The target is a bacterial ABM domain-containing protein.

Target sequence: MTKFALYVPLEAKPGKEKDVAAFLKSALPLVDAEPGTISWFAIQEGPSSFAIFDTFNDEAGRDAHLNGKVAAALMEKVKTGDLFAKAPQIMKLEIIASKLPK

Starting antibody Fv, numbered sequentially along each chain: VH: EVHLQQSGPELVKPGASVKMSCKTSGYENYLGSLHWMKQSHGKSLEWIGGIDDYFREITYNQKFKVRATLTVGRSSSTAYMDLRSLTSEDSAVYYCVRDQDSFSKDEFVWGAGTTVTVSS VL: DIVLTQSPGSLTVSLGQRATISCRASESLLLFGKYFLHWYQQKPGQSPKLLIYRASKLDFGIPARFNGSGSGTDFALTINPVEADDVATYFCQQGYRFPQTFGGGTKLEIK

Backbone model:
Amino acid sequence: MTKFALYVPLEAKPGKEKDVAAFLKSALPLVDAEPGTISWFAIQEGPSSFAIFDTFNDEAGRDAHLNGKVAAALMEKVKTGDLFAKAPQIMKLEIIASKLPK
Amino acid sequence: EVHLQQSGPELVKPGASVKMSCKTSGYENYLGSLHWMKQSHGKSLEWIGGIDDYFREITYNQKFKVRATLTVGRSSSTAYMDLRSLTSEDSAVYYCVRDQDSFSKDEFVWGAGTTVTVSS
Amino acid sequence: DIVLTQSPGSLTVSLGQRATISCRASESLLLFGKYFLHWYQQKPGQSPKLLIYRASKLDFGIPARFNGSGSGTDFALTINPVEADDVATYFCQQGYRFPQTFGGGTKLEIK
């Protein structure tokens, strides 16, 4: 049963909104290679506001994601200072109710 | 287990170019980013630039951007740095470093360095 | 660029004494609850050797007499007790943002 999640709000710099969207879309093949990541969503919340929301069955799957290629790519992008208006925060969450396809 | 093997020393004249290499072996899954560092005798280190594993994106220190070119070989396990228009100020040891910045895992592996001597 | 200011530039201590080296960053190095500040030891003719990563964590095989501390912008490396093998130059390095930068170094000598 899916019990754990991450929520990562991302704010694009002015003029970088499409670059952030493209970066998030480019991460999908890396996520597809992660068996412990149950669902993964790249979300646009407003013109310059984005987020990642993803779910895991256990902490091991969440840890593997945080040590994986998607997390590494995000950290590298943060270090460039090119895309994000501020350093992203990663929120570790517990899921209290869910409905998933079977 | 991760091991970096750097190319041998270079003795060159001012105005010349050098190409040095760094080969990573002993990795299992993820290589991480590769970075190049310069150290002049008796001085601290300067970051020249780096390349990430997945996107092959290159980031340069502005100080070196005009004269340095970072590339990778076919397998990503061998990286190269070309330095052009060398002066005596480029005499230094050049290190490659494999670095994986993640939440739970750090892997900092340094090569032994490539000594470049620029003499007239 | 993030400037790392190390002090002192050189330090002479007696065997068995405590040595403390400071590193101050021009901005916070906090990312995702971790400080991306690392400490290296370098002996002449050798590549740098990682001692402490993420401000306070000992690298594999490093003796417990090495200790890293600090937060935000102010960090310290403490060696206690100092042994003969510790004669070297020590550098702090930030991995928080590109370009990565290093402190100017601190030479440790024994009386």

Every structure and binding outcome here comes from computation, not from experiment.

The first step, heavy Ser102Asn + heavy Phe103Tyr + light Gly95Asp, is computed to be strongly positive for binding compared with the starting design. In CDR-H3, Asn102 rests against target Asn67 where the serine made a hydrogen bond, while Tyr103 stays on target Leu66 and Ile90 and also reaches Lys92. In CDR-L3, Asp95 keeps the backbone hydrogen bond to target Lys79 and adds a salt bridge to it. That charge pairing is a plausible source of the gain, though its share cannot be separated. All three changes carry forward.

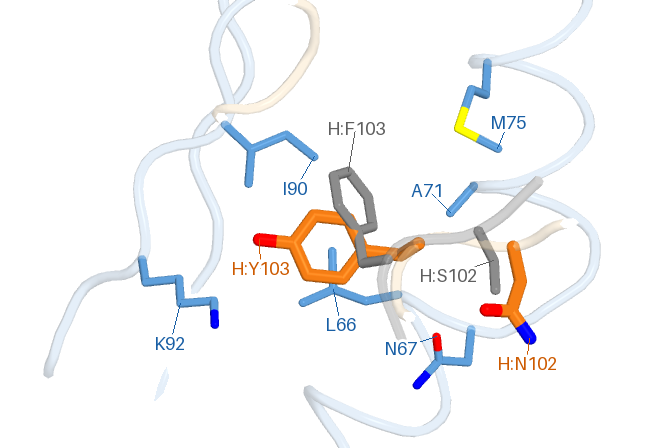
Heavy Phe103Tyr and Ser102Asn beside target Leu66, Asn67, Ile90 and Lys92, with old side chains in gray, new ones in orange and target residues in blue. Only one of the repeated predictions is pictured each time, with dashes for its possible hydrogen bonds; some don't hold up in repeat predictions, and the text doesn't count them.

Swapped into the best design so far, heavy Phe55Tyr + heavy Asn102Met + heavy Tyr103Asn severely impairs predicted binding. In CDR-H2, Tyr55 gains a hydrogen bond to target Ser26 but leaves Ala73. Heavy Met102 moves from target Asn67 to Glu76 and Lys79, and heavy Asn103 gives up target Ile90 and Lys92, bonding instead to the backbone of Leu66 and Gly68. The pose shifts, breaking the salt bridge from heavy Asp101 to target Lys79 and the backbone bond from heavy Ser104 to target Asn67. Losing the ring at heavy 103 may be what unseats the loop.

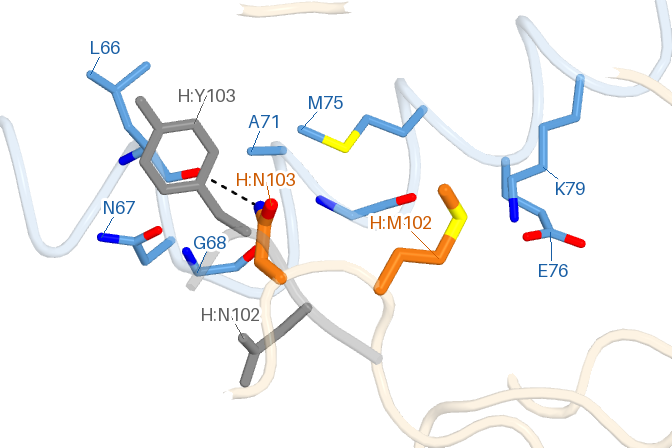
Heavy Tyr103Asn and Asn102Met near target Leu66, Asn67, Gly68, Glu76 and Lys79, with the old binder laid onto the new pose.

The light Phe36Met variant gains predicted affinity and becomes the best design so far. The CDR-L1 phenylalanine lies against target Met75 and Lys79, whereas the methionine only grazes them. The contacts do not explain the gain, although a flexible chain might relieve crowding here.

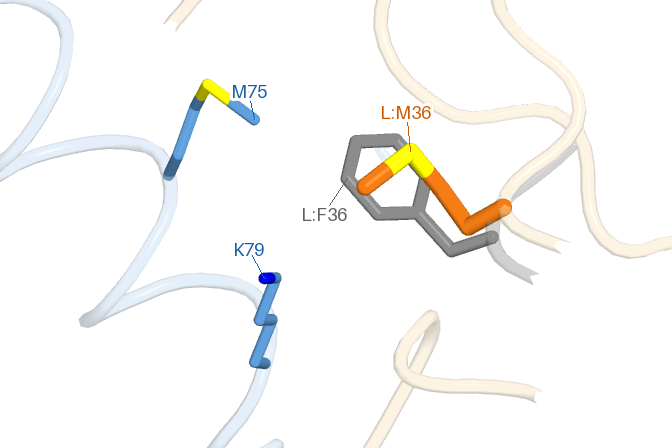
Light Phe36Met with target Met75 and Lys79.

Following heavy Ser104Ile, the modelled complex shows greatly impaired binding. This CDR-H3 serine hydrogen-bonds to target Asn67 through both backbone and side chain. Isoleucine merely touches that residue, and heavy Phe55 also loses target Lys77. A branched hydrocarbon appears to be a poor partner for the polar amide.

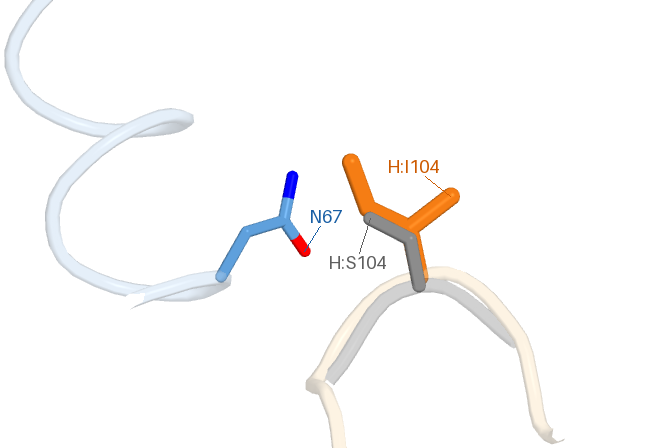
Heavy Ser104Ile beside target Asn67.

The heavy Glu57Asp + light Phe98Tyr variant is predicted to engage the target about as strongly as the best design so far, and is not kept. The shorter acid in CDR-H2 retains the salt bridge to target Lys77. In CDR-L3, Tyr98 preserves the contacts with target Lys79 and Thr80 and adds a hydrogen bond to Glu76. Either both changes matter little or they offset each other.

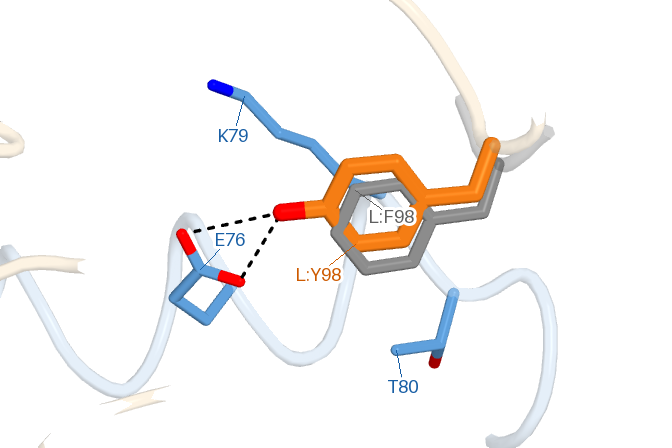
Light Phe98Tyr with target Glu76, Lys79 and Thr80.

Computed against the best design so far, light Phe32Val is negative for binding. The CDR-L1 ring covers a hydrophobic patch formed by target Leu74, Met75, Pro88 and Ile90. Valine reaches only Met75 and Ile90, and heavy Tyr103 loses its own contact with target Ile90. Valine is suitably nonpolar but probably too small to span the patch.

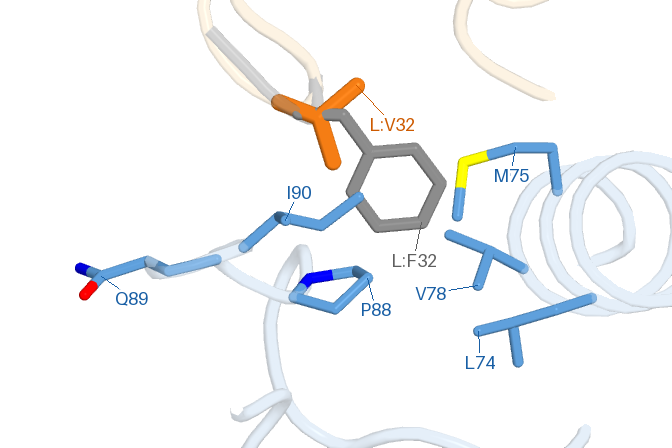
Light Phe32Val among target Leu74, Met75, Pro88 and Ile90.

Introduced together, heavy Leu31Gln + heavy Phe55Gly + heavy Ser104Ala sharply weaken predicted binding. In CDR-H1, Gln31 stays against target Lys69 and adds a hydrogen bond to the backbone of Asn67. Heavy Gly55, however, has nothing to replace the ring's packing against target Phe23, Ala73 and Lys77, and heavy Ala104 keeps only the backbone bond to target Asn67. The lost ring and hydroxyl likely outweigh the new bond.

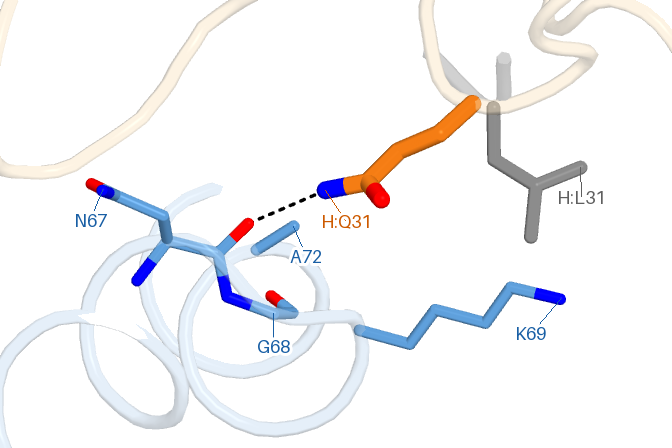
Heavy Leu31Gln near target Asn67, Gly68 and Lys69.

The heavy Asn102Ser + light Phe32Gln variant loses a great deal of predicted affinity. Heavy Ser102 regains its original hydrogen bond to target Asn67. Light Gln32 bonds to the backbone of target Pro88 and Ile90, but no longer packs against Leu74 or Pro88. A polar amide on this hydrophobic patch is a likely cost, though the reversion may contribute too.

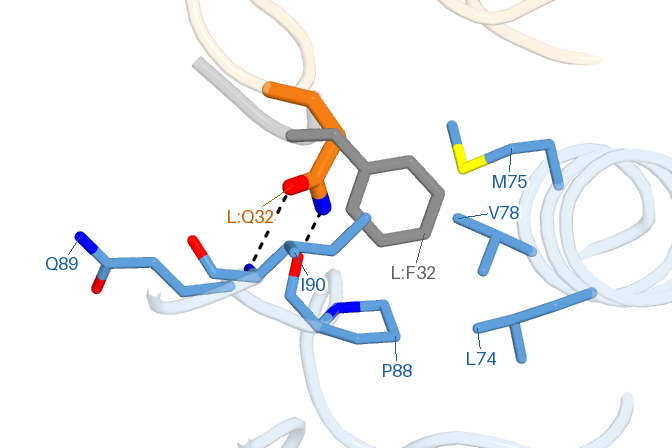
Light Phe32Gln with target Leu74, Met75, Pro88 and Ile90.

After heavy Phe55Val + heavy Glu57Asp + heavy Asn102Leu, the complex shows much poorer computed binding. Beforehand, heavy Phe55 lies on target Phe23, Ala73 and Lys77, heavy Glu57 pairs with that lysine, and heavy Asn102 meets target Asn67. The variant cannot be placed reliably on the target, so there are no new contacts from which to explain the loss.

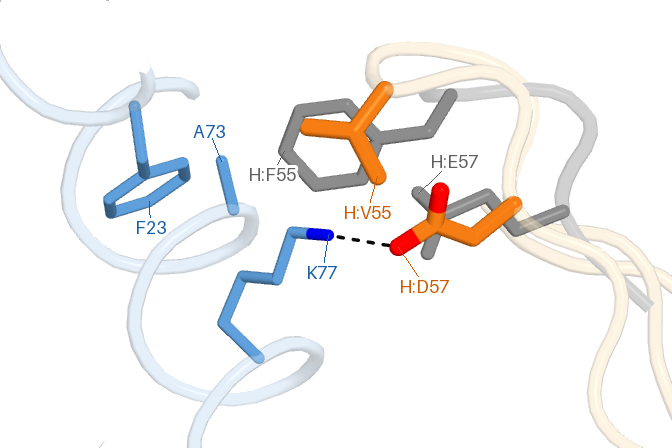
Heavy Phe55Val and Glu57Asp with target Phe23, Ala73 and Lys77.

With heavy Asn102Thr, the binder is expected to hold the target about as firmly as the best design so far. Threonine stays against target Asn67 and adds a hydrogen bond to it, with no evident benefit. The position seems to accept either small polar residue, and asparagine stays.

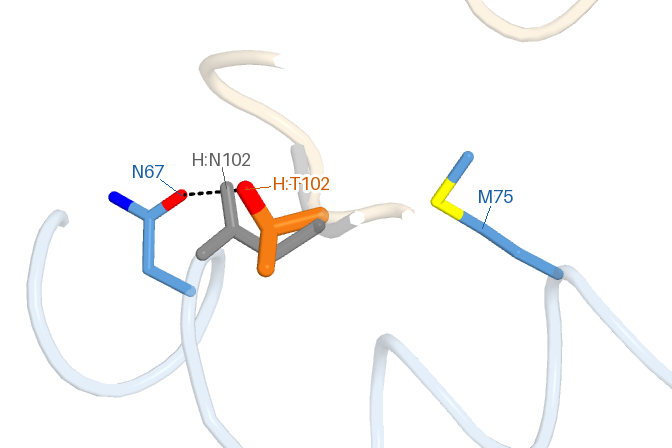
Heavy Asn102Thr near target Asn67 and Met75.

Light Phe32Leu comes out negative for computed binding relative to the best design so far. Leucine keeps target Met75, Pro88 and Ile90, adds Gln89, and makes backbone hydrogen bonds with Pro88 and Gln89. Like valine and glutamine, though, it misses target Leu74, which suggests that the reach of the flat aromatic ring matters more than extra bonds.

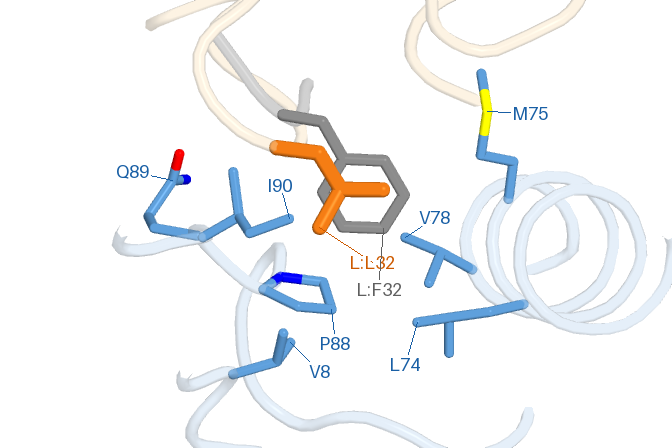
Light Phe32Leu among target Leu74, Met75, Pro88, Gln89 and Ile90.

Placed in the best design so far, heavy Asp101Ser + light Phe98Tyr boosts predicted binding, and both changes carry forward. In CDR-H3, Asp101 forms a salt bridge with target Lys79 but also sits near the like-charged Glu76; serine makes no lasting contact. Light Tyr98 again hydrogen-bonds to target Glu76, and heavy Asp99 is no longer close to that acid. Easing repulsion while supplying a donor plausibly helps, especially as light Asp95 still pairs with target Lys79. The tyrosine brought no net gain in its earlier step, so it cannot be credited alone.

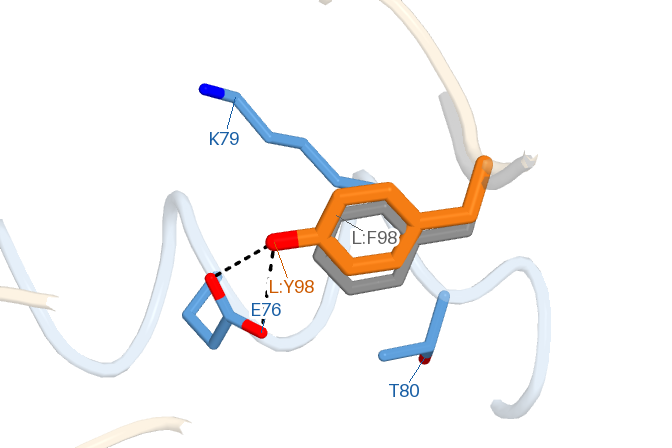
Light Phe98Tyr beside target Glu76, Lys79 and Thr80.

The heavy Asn29Asp variant keeps roughly the same predicted affinity and is not adopted. Neither residue at this CDR-H1 position has a stable contact with the target, which fits the neutral result. Heavy Tyr54 slips off target Glu76 at no apparent cost.

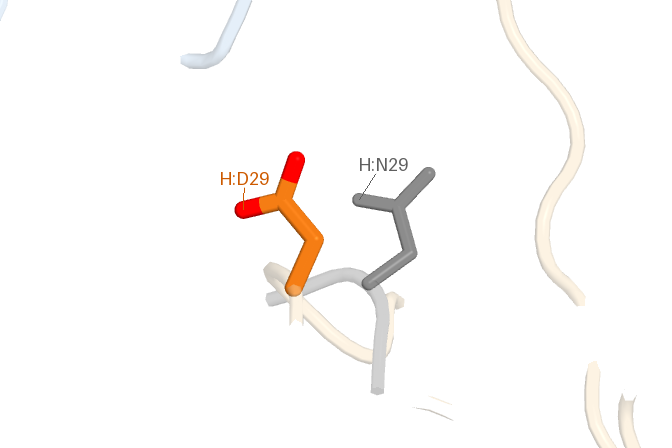
Heavy Asn29Asp, with the old binder laid onto the new pose and no target residue near enough to draw.

Following heavy Ser104Ile, now alongside heavy Ser101 and light Tyr98, the modelled complex shows impaired binding. This time the backbone hydrogen bond to target Asn67 survives, but the hydroxyl's bond is gone, as is the backbone bond from heavy Tyr103 to the same residue. A loss in both backgrounds supports a preference for serine here.

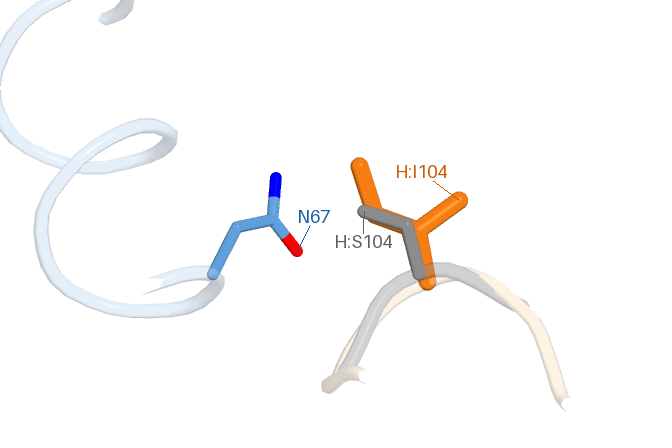
Heavy Ser104Ile with target Asn67.

The heavy Asp52Glu + heavy Ser104Ile + light Gly33Gln variant is predicted to engage the target less strongly than the best design so far. In CDR-H2, Glu52 still touches target Glu76, without the close approach of like charges. In CDR-L1, Gln33 adds packing against target Gln89 and a hydrogen bond to the backbone of Ile90. Heavy Ile104 forfeits the hydrogen bonds to target Asn67 and, given its results alone, is the likeliest cause.

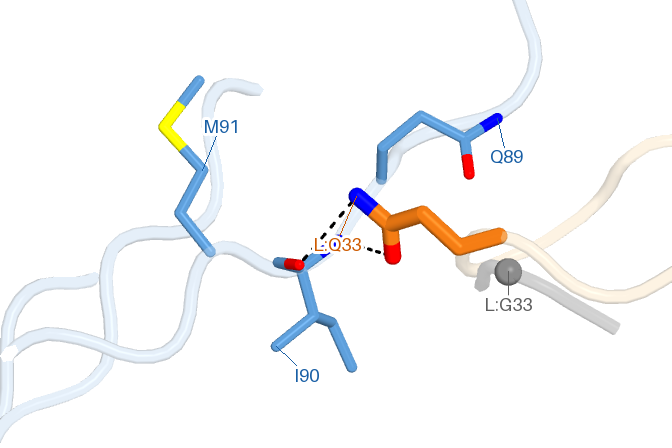
Light Gly33Gln near target Gln89, Ile90 and Met91.

Computed on its own against the best design so far, light Gly33Gln is essentially flat for binding and is not kept. Glutamine retains the glycine's backbone bond to target Gln89, lies against Gln89 and Ile90, and bonds to the latter's backbone. The cost of ordering and desolvating a long polar side chain may cancel these additions.

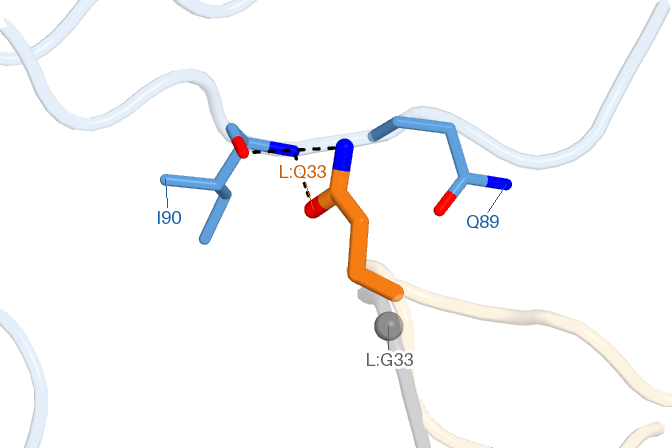
Light Gly33Gln with target Gln89 and Ile90.

Swapped into the best design so far, heavy Asp52Asn does not appreciably alter predicted binding, so aspartate stays. The amide still touches target Glu76 and removes a like-charge pairing, while heavy Tyr54 loses its contact with that glutamate. This particular repulsion seems to cost little.

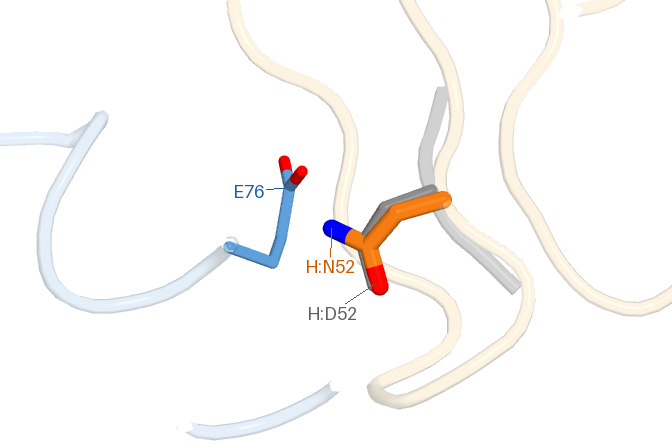
Heavy Asp52Asn beside target Glu76.

The heavy Leu34Met + light Gly33Gln variant holds about the same predicted affinity, and neither change is retained. Position 34 in CDR-H1 makes no persistent target contact with either side chain. Light Gln33 keeps the backbone bond to target Gln89 and adds packing against it, again without benefit.

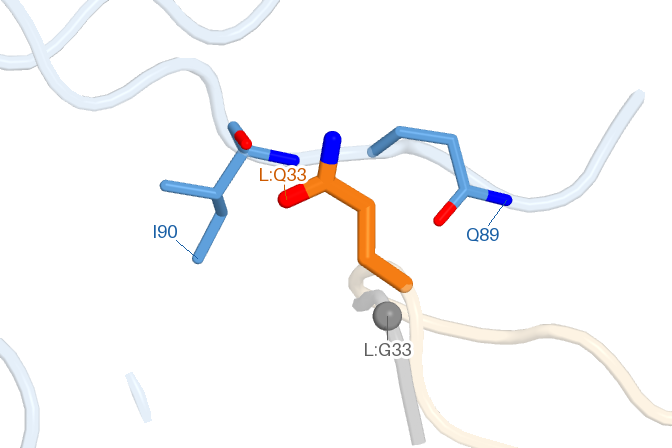
Light Gly33Gln alongside target Gln89 and Ile90.

The best design overall carries heavy Asp101Ser + Ser102Asn + Phe103Tyr and light Phe36Met + Gly95Asp + Phe98Tyr. It is predicted to bind far better than the starting design, and its interface is modelled with confidence.

Final sequence: VH: EVHLQQSGPELVKPGASVKMSCKTSGYENYLGSLHWMKQSHGKSLEWIGGIDDYFREITYNQKFKVRATLTVGRSSSTAYMDLRSLTSEDSAVYYCVRDQSNYSKDEFVWGAGTTVTVSS VL: DIVLTQSPGSLTVSLGQRATISCRASESLLLFGKYMLHWYQQKPGQSPKLLIYRASKLDFGIPARFNGSGSGTDFALTINPVEADDVATYFCQQDYRYPQTFGGGTKLEIK

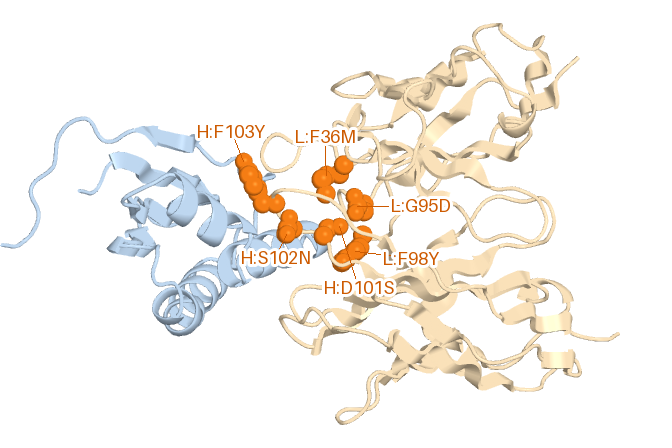
The whole final complex, with the target in pale blue, the binder in pale orange and side chains that differ from the start as orange spheres.

The predictions favor aromatic side chains on this target's hydrophobic surfaces. The clearest case is light Phe32 over target Leu74, Met75, Pro88 and Ile90, where even leucine falls short. Heavy Tyr103, on target Leu66, Ile90 and Lys92, and heavy Phe55, on target Phe23, Ala73 and Lys77, also look worth keeping, although they are only ever replaced alongside other changes. Light 36 is an exception, with methionine preferred to phenylalanine.

Around target Asn67, the predictions favor small polar residues: serine at heavy 104, and asparagine or threonine at heavy 102. Along the charged helix, the favored arrangement pairs light Asp95 with target Lys79 and an acid at heavy 57 with target Lys77. It also offers target Glu76 the hydroxyl of light Tyr98, together with a neutral serine at heavy 101.

The changes to avoid, on these predictions, are isoleucine at heavy 104, smaller or polar residues at light 32, and combinations that strip the ring from heavy 55 or 103. Extra hydrogen bonds are not enough in themselves, since those from light Gln33 and heavy Thr102 leave computed binding about where it is.